The target is a peptidase A2 domain-containing protein from Pleosporales.

Target sequence: MDTLPSPFSIEVNGKPIAKIGDGESTKTQAKVDSGSDAAVFELKNGRLGCGGWMLGRNLTEDRSMLPKKVLWFKMAEEQERTIQPVTAEKDGDSYVLMFGGKRLIEEDGDVLASLFDDELPIVIVKMK

Starting nanobody, numbered sequentially along the chain: EVQLVESGGGLVQAGGSLRLSCVASGITIRNAMMAWYRQPPGNERDWVATIFRSLTDYADSVKGRFTVSRDNAKNTLYLQMNSLEPEDTATYYCWDNFNDIWGQGTLVTVSS

Predicted starting complex, target first:
């Protein structure tokens, strides 16, 4: 599904995806950080938004099989076409998020997407 | 402002070796996702190698022959190319994935 009914936060290995700061550049590496305010997201029509920003993978990525960056993009009409869709699948009482069809991982505080389905961390979607 | 400058290209005999350098300014390459691409004459730009932190990945055609590395103190990305073949002839570019910035390229010609 490409739309969820209410806002939510995302935790990767028990650490929330941190809210993007006001002074950040128009494209910024997403972070998990227990010491910062958690970002509150809405998923609508494959777009994962938070306060004038979108979270996702760039459409044009490095062609390696290494993990892919998950970035904040400052919201603009033309920029939305350069971000891969985010989807959710229901999993019991919660959801599994897919970033361009791939699962989230975390490495040294960076939010990434893995091209492989093994050794994935625990990702929790906390509905508000 | 981010700039990337490749060097170390030239003419080399098949079976030979070259080391390419890419000096970065305006970014710190320590944690950057950096890549090498190459454009053979009359062809599209092809991916060669990527380095991200401690991780590396290579195109199948260069595995075991090429090694990507970096020197954080010199803010420089390297491509060590061994056992060169005529099909390795190309202009080689370094790429900063995050900023989508390319260098000007350095030409490698491998003669038979």
């Amino acid at each position: 599904m490409d739309t969820l009914p209410s806002p939510f936060s995302i935790e990767v290995n028990g650490k929330p995806i941190a809210k993007i700061g006001d002074g950040e550049s128009t494209k910024t590496q997403a972070k998990v950080d227990s010491g910062s305010d958690a970002a509150v997201f809405e998923l609508k029509n494959g777009r994962l938004g938070c306060g004038g920003w979108m979270l996702g993978r760039n459409l044009t990525e490095d062609r390696s099989m290494l993990p892919k960056k998950v970035l904040w993009f400052k919201m603009a009409e033309e920029q939305e076409r350069t971000i891969q869709p985010v989807t959710a699948e229901k999993d019991g009482d919660s959801y599994v998020l897919m970033f361009g069809g791939k699962r989230l991982i975390e490495e040294d505080g960076d939010v990434l997407a893995s091209l492989f389905d093994d050794e994935l961390p625990i990702v929790i979607v906390k509905m508000k | 402002e981010v700039q990337l400058v490749e060097s170390g290209g030239g003419l080399v005999q098949a079976g030979g070796s070259l080391r390419l350098s890419c000096v970065a300014s305006g970014i710190t390459i320590r944690n950057a996702m950096m890549a090498w691409y190459r454009q053979p004459p009359g062809n599209e730009r092809d991916w060669v190698a990527t380095i991200f932190r401690s991780l590396t990945d290579y195109a199948d055609s260069v595995k075991g022959r090429f090694t990507v590395s970096r020197d954080n103190a010199k803010n420089t990305l390297y491509l060590q190319m061994n056992s060169l073949e005529p099909e390795d002839t190309a202009t080689y570019y370094c790429w900063d994935n995050f900023n989508d910035i390319w260098g000007q390229g350095t030409l490698v010609t491998v003669s038979s």

Every structure and effect described here is a computed prediction, not a measurement.

## Round 1: M33Y+T56I+F98Q+N99F

In the starting nanobody, the first incumbent, M33 in CDR1 rests against target D62, and T56 in CDR2 grazes target L66. In CDR3, F98 lies against target K27, T28 and L71, with a backbone hydrogen bond to K27, while N99 has no stable partner.

The variant ranks lower and is dropped. Y33 hydrogen-bonds to target D62 and the P67 backbone, but Q98 only brushes target K27 and K69, and I56 and F99 gain nothing. The loosened CDR3 may outweigh the new bonds in this combination.

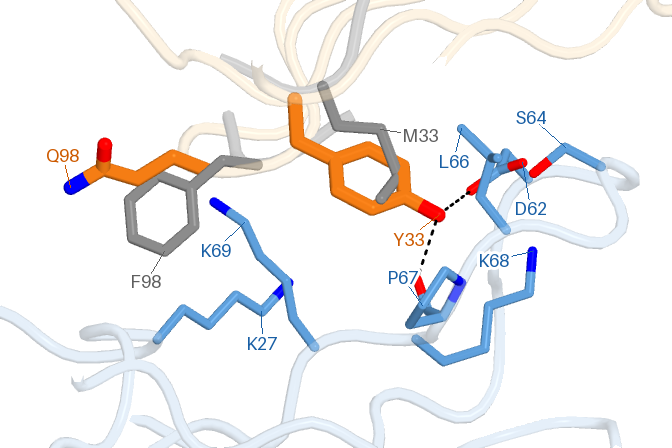
M33Y and F98Q near target K27, D62, P67 and K69, with old side chains gray, new ones orange and target residues blue. In every panel, a dashed line is a polar contact in that particular model; the description keeps to bonds found in a majority of the models.

## Round 2: L55R+N97Q+F98Q+N99F

L55 in CDR2 sits on target L66 and P67, and N97 in CDR3 skims target E61, D62 and K69. F98 again starts against target K27, T28 and L71, with N99 free.

This set is predicted to be beneficial and becomes the incumbent. R55 keeps leucine's contacts and adds a salt bridge to target E107. Q97 meets target E61, F99 meets target K27, and Q98 hydrogen-bonds to target K69 and the K27 backbone. The binder's N31 backbone also bonds to target K69. Since F98Q+N99F appeared in round 1 too, its value seems to depend on the accompanying edits.

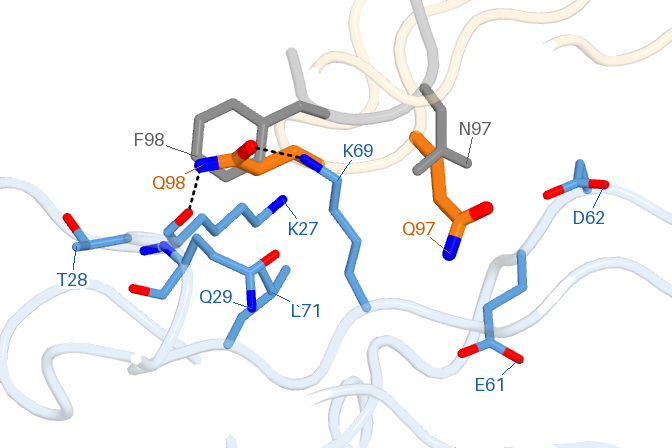
F98Q and N97Q beside target K27, E61, K69 and L71.

## Round 3: T28D

T28 in CDR1 makes no lasting contact with the target. The edit is predicted to be neutral and is not kept. Aspartate finds no partner either, so its charge probably lies too far away to matter.

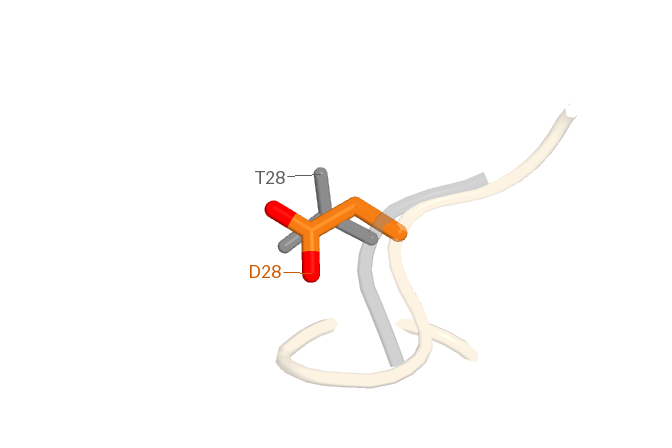
T28D, with no target residue near enough to draw.

## Round 4: T50S+D57E+W95Y

In CDR2, T50 hydrogen-bonds to target D62 and D57 to the target M65 backbone, and both touch target S64 and L66. W95 in CDR3 covers target T60, E61 and D62.

The variant ranks about level with the incumbent, which stays. S50 and E57 preserve the hydrogen bonds, and Y95 trades some packing for a bond to the target T60 backbone. These conservative replacements apparently retain the chemistry this target loop needs.

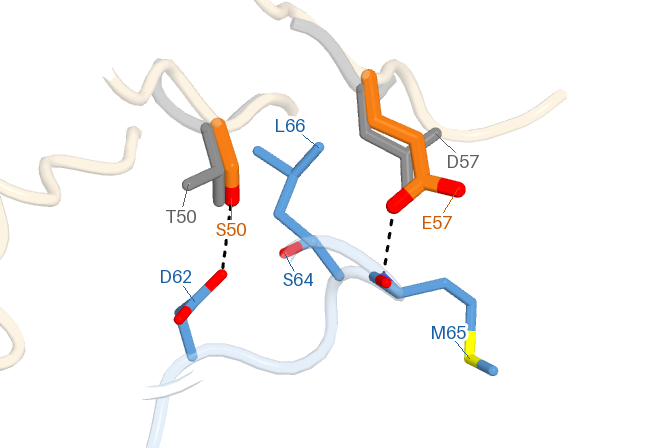
D57E and T50S along target D62, S64, M65 and L66.

## Round 5: N31D+A35V+F52L+D57A

In CDR1, N31 bonds through its backbone to target K69, and A35 just reaches target D62. F52 in CDR2 leans on target L112, and D57 holds the target stretch from S64 to L66.

The edits are predicted to be strongly deleterious and are discarded. No reliable binding pose emerges, so new contacts cannot be read. Losing the aromatic ring, losing the aspartate and crowding position 35 are all plausible causes.

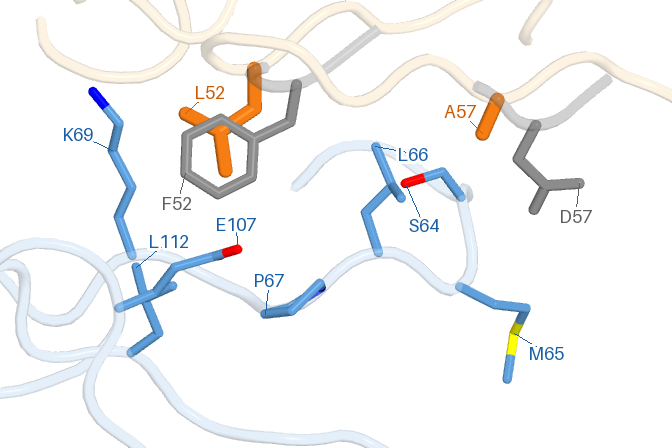
D57A and F52L with target S64, M65, L66 and L112.

## Round 6: M33H

In the incumbent, M33 lies against target K69. Histidine ranks higher and is carried forward. H33 keeps that contact and hydrogen-bonds to the target P67 backbone, while framework Y37 gains contact with target D62 and binder R53 loses its packing against target D108. A compact polar ring probably suits this spot because it can satisfy a backbone carbonyl, as methionine cannot. Y33 also bonded there in round 1, however, so the bond alone guarantees no gain.

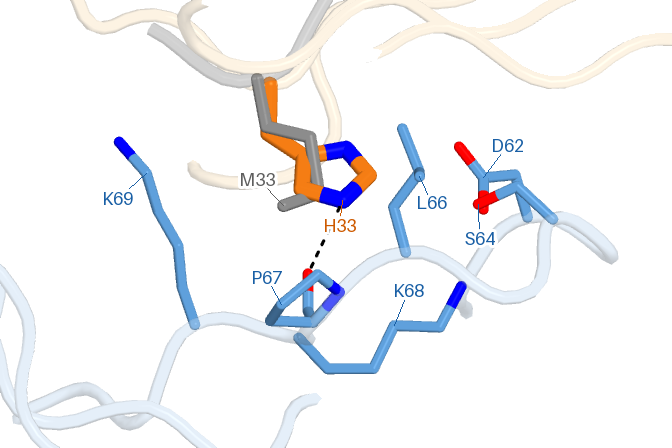
M33H among target D62, P67, K68 and K69.

## Round 7: N31S+A35P+F52P+D57S

N31 bonds to target K69, A35 borders target D62, and D57 bonds to target M65. F52 now nestles among target P67, K69 and L112.

The variant ranks far lower, with no dependable pose, and the incumbent stands. Proline removes a backbone hydrogen-bond donor and restricts the chain, so two of them may distort the binding surface, quite apart from the side chains lost.

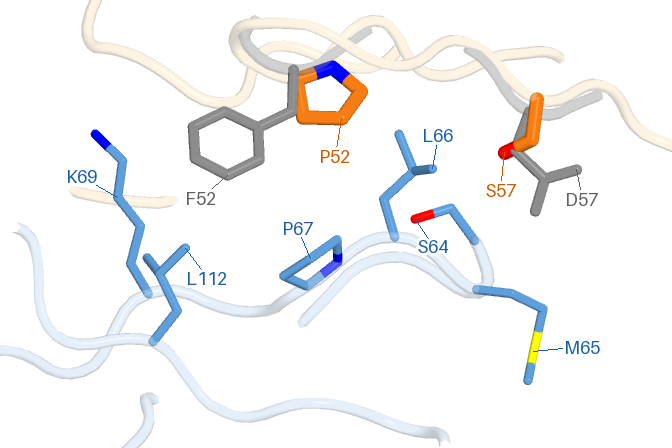
F52P and D57S, overlaid on the incumbent's pose, near target M65, P67, K69 and L112.

## Round 8: T50M+F52I+T56Y

All three sites are in CDR2: T50 bonds to target D62, F52 contacts target P67, K69 and L112, and T56 grazes target L66.

A strongly deleterious effect is predicted, and the set is dropped without a credible complex to inspect. Methionine lacks threonine's hydroxyl, and branched isoleucine cannot mimic a flat ring. Either could matter, as could tyrosine's bulk.

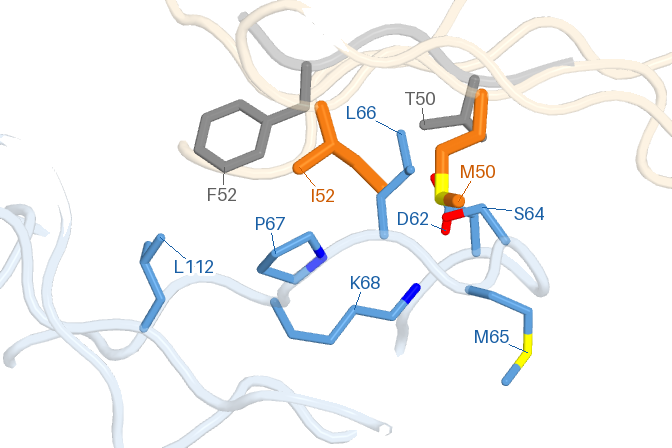
T50M and F52I, placed on the incumbent's pose, beside target D62, L66, P67 and L112.

## Round 9: T28D+N31T+S54D

Neither T28 nor CDR2's S54 has a steady target partner, and N31 uses its backbone to bond to target K69.

The combination ranks higher and becomes the incumbent. T31 keeps the backbone bond, both aspartates remain unpaired, and framework W47 gains contact with target D62. These contacts do not clearly explain the gain. T28D alone was neutral earlier, which points tentatively to the other edits or a joint effect.

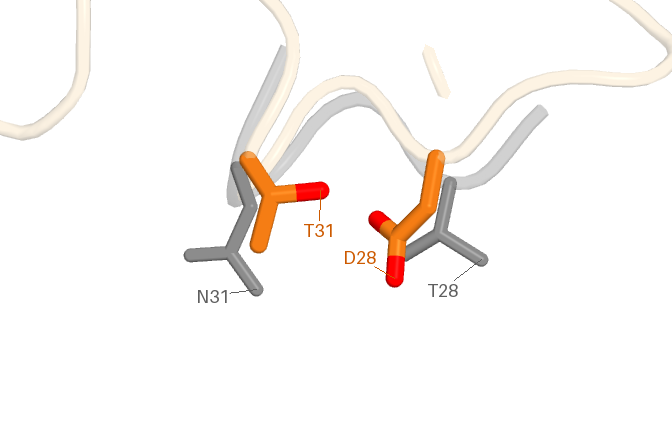
N31T and T28D, with no target residue close enough to show.

## Round 10: A35H+F52V+Q98G

A35 sits at the edge of target D62, and F52 against target P67, K69 and L112. Q98 hydrogen-bonds to target K27, N58 and K69 and touches L71.

The variant ranks far lower and is set aside, its placement unresolved. Glycine deletes a well-connected side chain, valine shrinks a packing surface, and histidine may crowd position 35, but their shares cannot be separated.

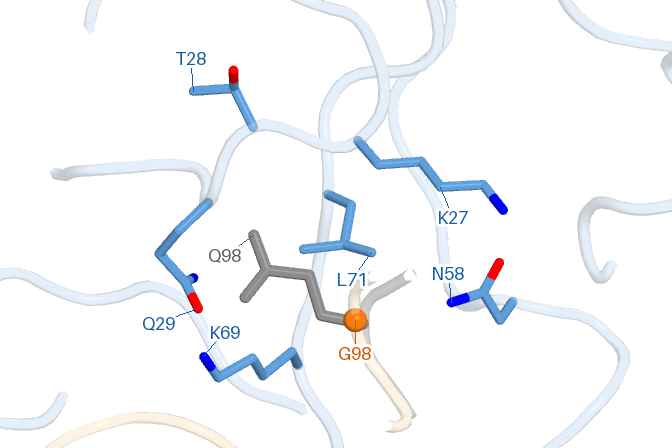
Q98G, superimposed on the incumbent's pose, with target K27, N58, K69 and L71.

## Round 11: Q97K+F99L+D100R

In CDR3, Q97 rests on target E61 and bonds through its backbone to target N58. F99 lies against target K27, and D100 brushes target K27 and T60.

The set is predicted to be strongly deleterious and is not adopted. With no trustworthy pose, the cause is uncertain, but a more positive loop may be unwelcome near target K27 and K68.

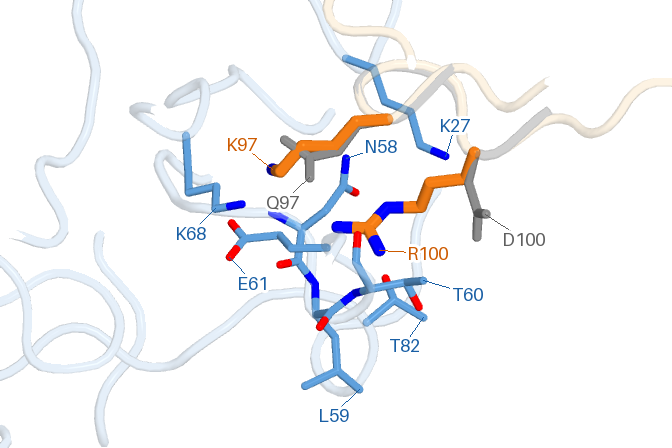
Q97K and D100R, overlaid on the incumbent's pose, near target K27, N58, E61 and K68.

## Round 12: Q97R

This edit changes only Q97, the neighbor of target N58 and E61. Arginine ranks far lower, so glutamine stays. Although a salt bridge to target E61 might seem available, no convincing complex forms. Together with round 11, this suggests that a long cationic side chain fits poorly here, perhaps because target lysines are also close.

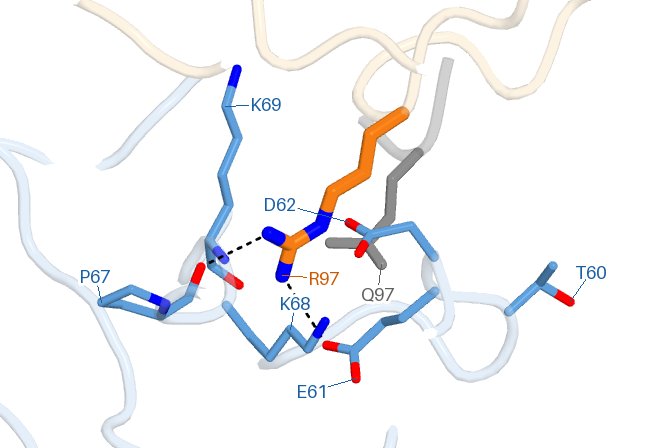
Q97R near target E61, D62, K68 and K69.

## Round 13: T50K

T50 hydrogen-bonds to target D62 and fits against S64 and L66 of the same loop. Lysine is predicted to be strongly deleterious and is rejected. The pose becomes uncertain despite the opposite charge nearby. Space is the likely limit: the variant with serine held its rank, whereas those with methionine or lysine fell.

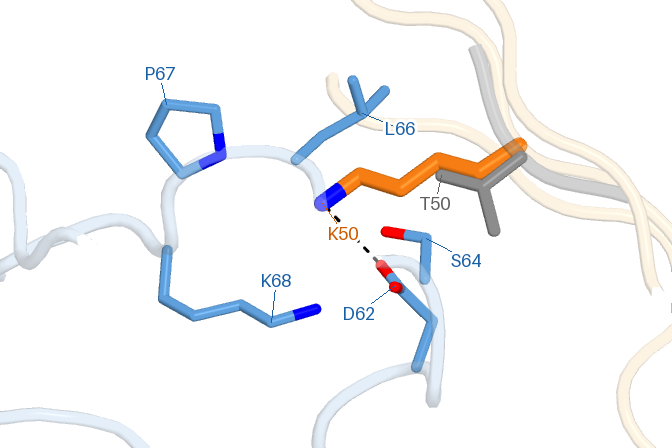
T50K facing target D62, S64 and L66.

## Round 14: R55M

R55 lies across target L66 and P67 and forms a salt bridge with target E107. The edit is predicted to be neutral, and arginine remains. M55 keeps the packing without the salt bridge, suggesting that nonpolar contact matters more here than charge.

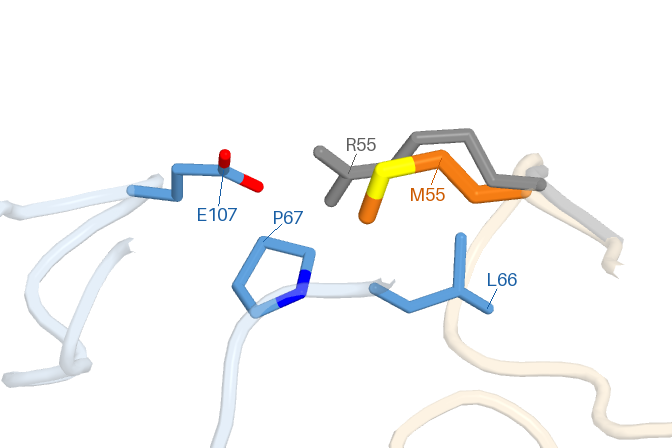
R55M beside target L66, P67 and E107.

## Round 15: H33K+Q97N+Q98L

H33 bonds to the target P67 backbone, Q97 contacts target N58 and E61, and Q98 bonds to target K27, N58 and K69.

The result ranks far lower, leaving the incumbent in place. K33 keeps the backbone bond and pairs with target D62, but approaches the like charge of target K68. N97 makes only glancing contacts, L98 retains only target L71, and binder T50 loses its bond to target D62. One new salt bridge apparently cannot repay a disrupted hydrogen-bond network.

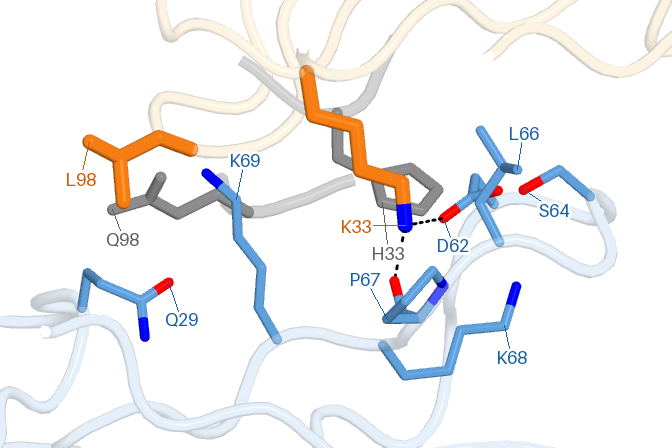
H33K and Q98L with target D62, P67, K68 and K69.

## Round 16: A35N

The methyl group of A35 leaves it only marginally in contact with target D62. Asparagine is predicted to be deleterious and is not kept. N35 presses on target D62, which gains a hydrogen bond from binder H33 but loses its packing with binder Y37, W47 and T50. The larger side chain probably nudges the aspartate out of its seat.

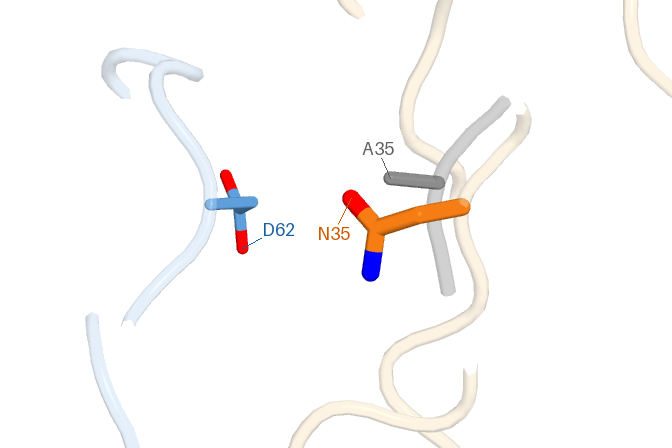
A35N next to target D62.

## Round 17: R53W

R53 in CDR2 forms salt bridges with target E107, D108 and D110 and hydrogen-bonds to the E107 backbone. Tryptophan ranks far lower and is discarded, with no well-defined pose. A bulky neutral ring cannot balance an acidic cluster, so charge appears much more important here than at position 55.

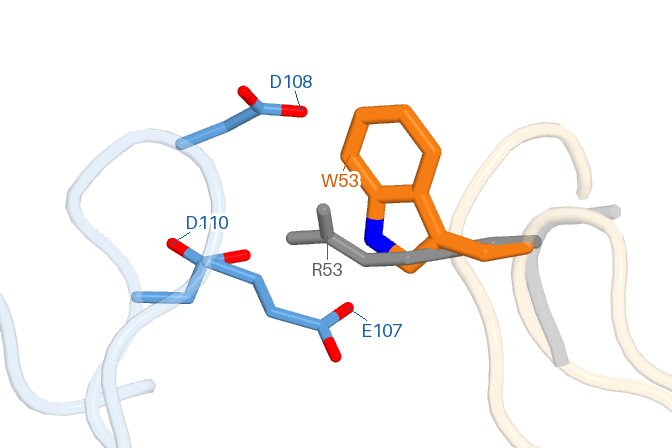
R53W, placed on the incumbent's pose, by target E107, D108 and D110.

## Round 18: A35I+D57N+D100N

A35 borders target D62, D57 engages target S64, M65 and L66, and D100 lightly touches target K27 and T60.

Together the edits are predicted to be strongly deleterious, and none is retained. N57 preserves aspartate's contacts, and N100 still grazes target K27. I35 contacts target D62 while binder Y37 and W47 lose it, and binder F52 loses target K69. The echo of round 16 suggests crowding, though removing two negative charges may contribute.

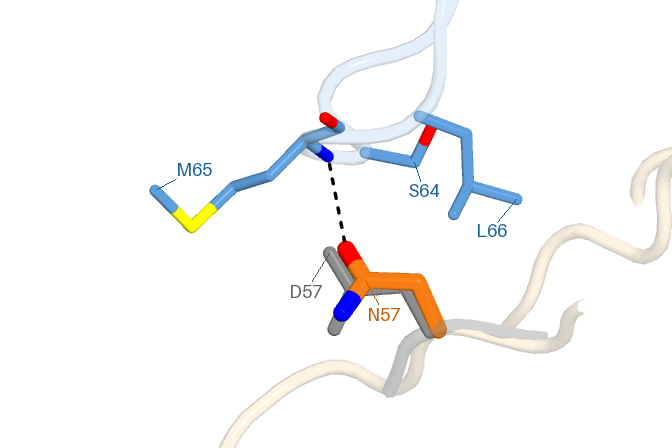
D57N along target S64, M65 and L66.

## Round 19: T56A

T56 only skims target L66. Alanine ranks about the same, and the incumbent is unchanged. A56 makes the same faint contact, so threonine's hydroxyl probably contributes little.

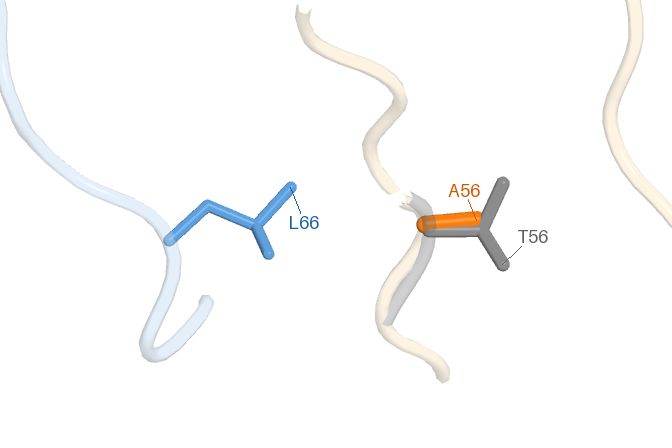
T56A near target L66.

## The final design

The best design carries T28D+N31T+M33H+S54D+L55R+N97Q+F98Q+N99F, accumulated in rounds 2, 6 and 9. It ranks far higher than the start, and its interface is predicted with confidence.

Final sequence: EVQLVESGGGLVQAGGSLRLSCVASGIDIRTAHMAWYRQPPGNERDWVATIFRDRTDYADSVKGRFTVSRDNAKNTLYLQMNSLEPEDTATYYCWDQQFDIWGQGTLVTVSS

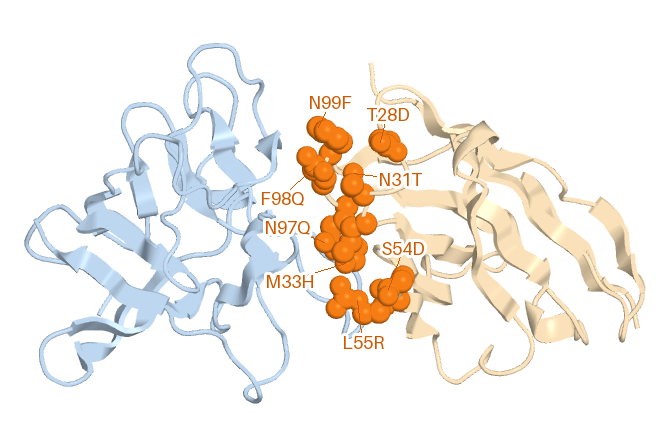
The final complex, with the target pale blue, the binder pale orange and side chains that differ from the start as orange spheres.

The predictions favor a binder that fits closely around the target loop from T60 to K69. Target D62 is cradled by the binder's aromatic Y37, W47 and W95, and is best served by a small hydroxyl side chain at binder position 50 and alanine at 35. Binder H33 and D57 supply hydrogen bonds to the loop's backbone.

On one flank, the predictions favor arginine at 53 against the target's acidic E107, D108 and D110, and a side chain at 55 that can cover target L66 and P67. Binder F52 also looks worth keeping: every variant replacing it ranks far lower, although none changes it alone. On the other flank, the favored CDR3 combines neutral, polar Q97 and Q98 with F99, engaging target K27, N58, E61 and K69.

Binder positions 28 and 56 appear tolerant of modest changes. The edits to avoid, by these predictions, are extra bulk at 35, long side chains at 50, positive charge at 97 and loss of the charge at 53. A nearby acidic residue on the target is not reason enough to introduce lysine or arginine, because the side chain must also suit the space and the other charges around it.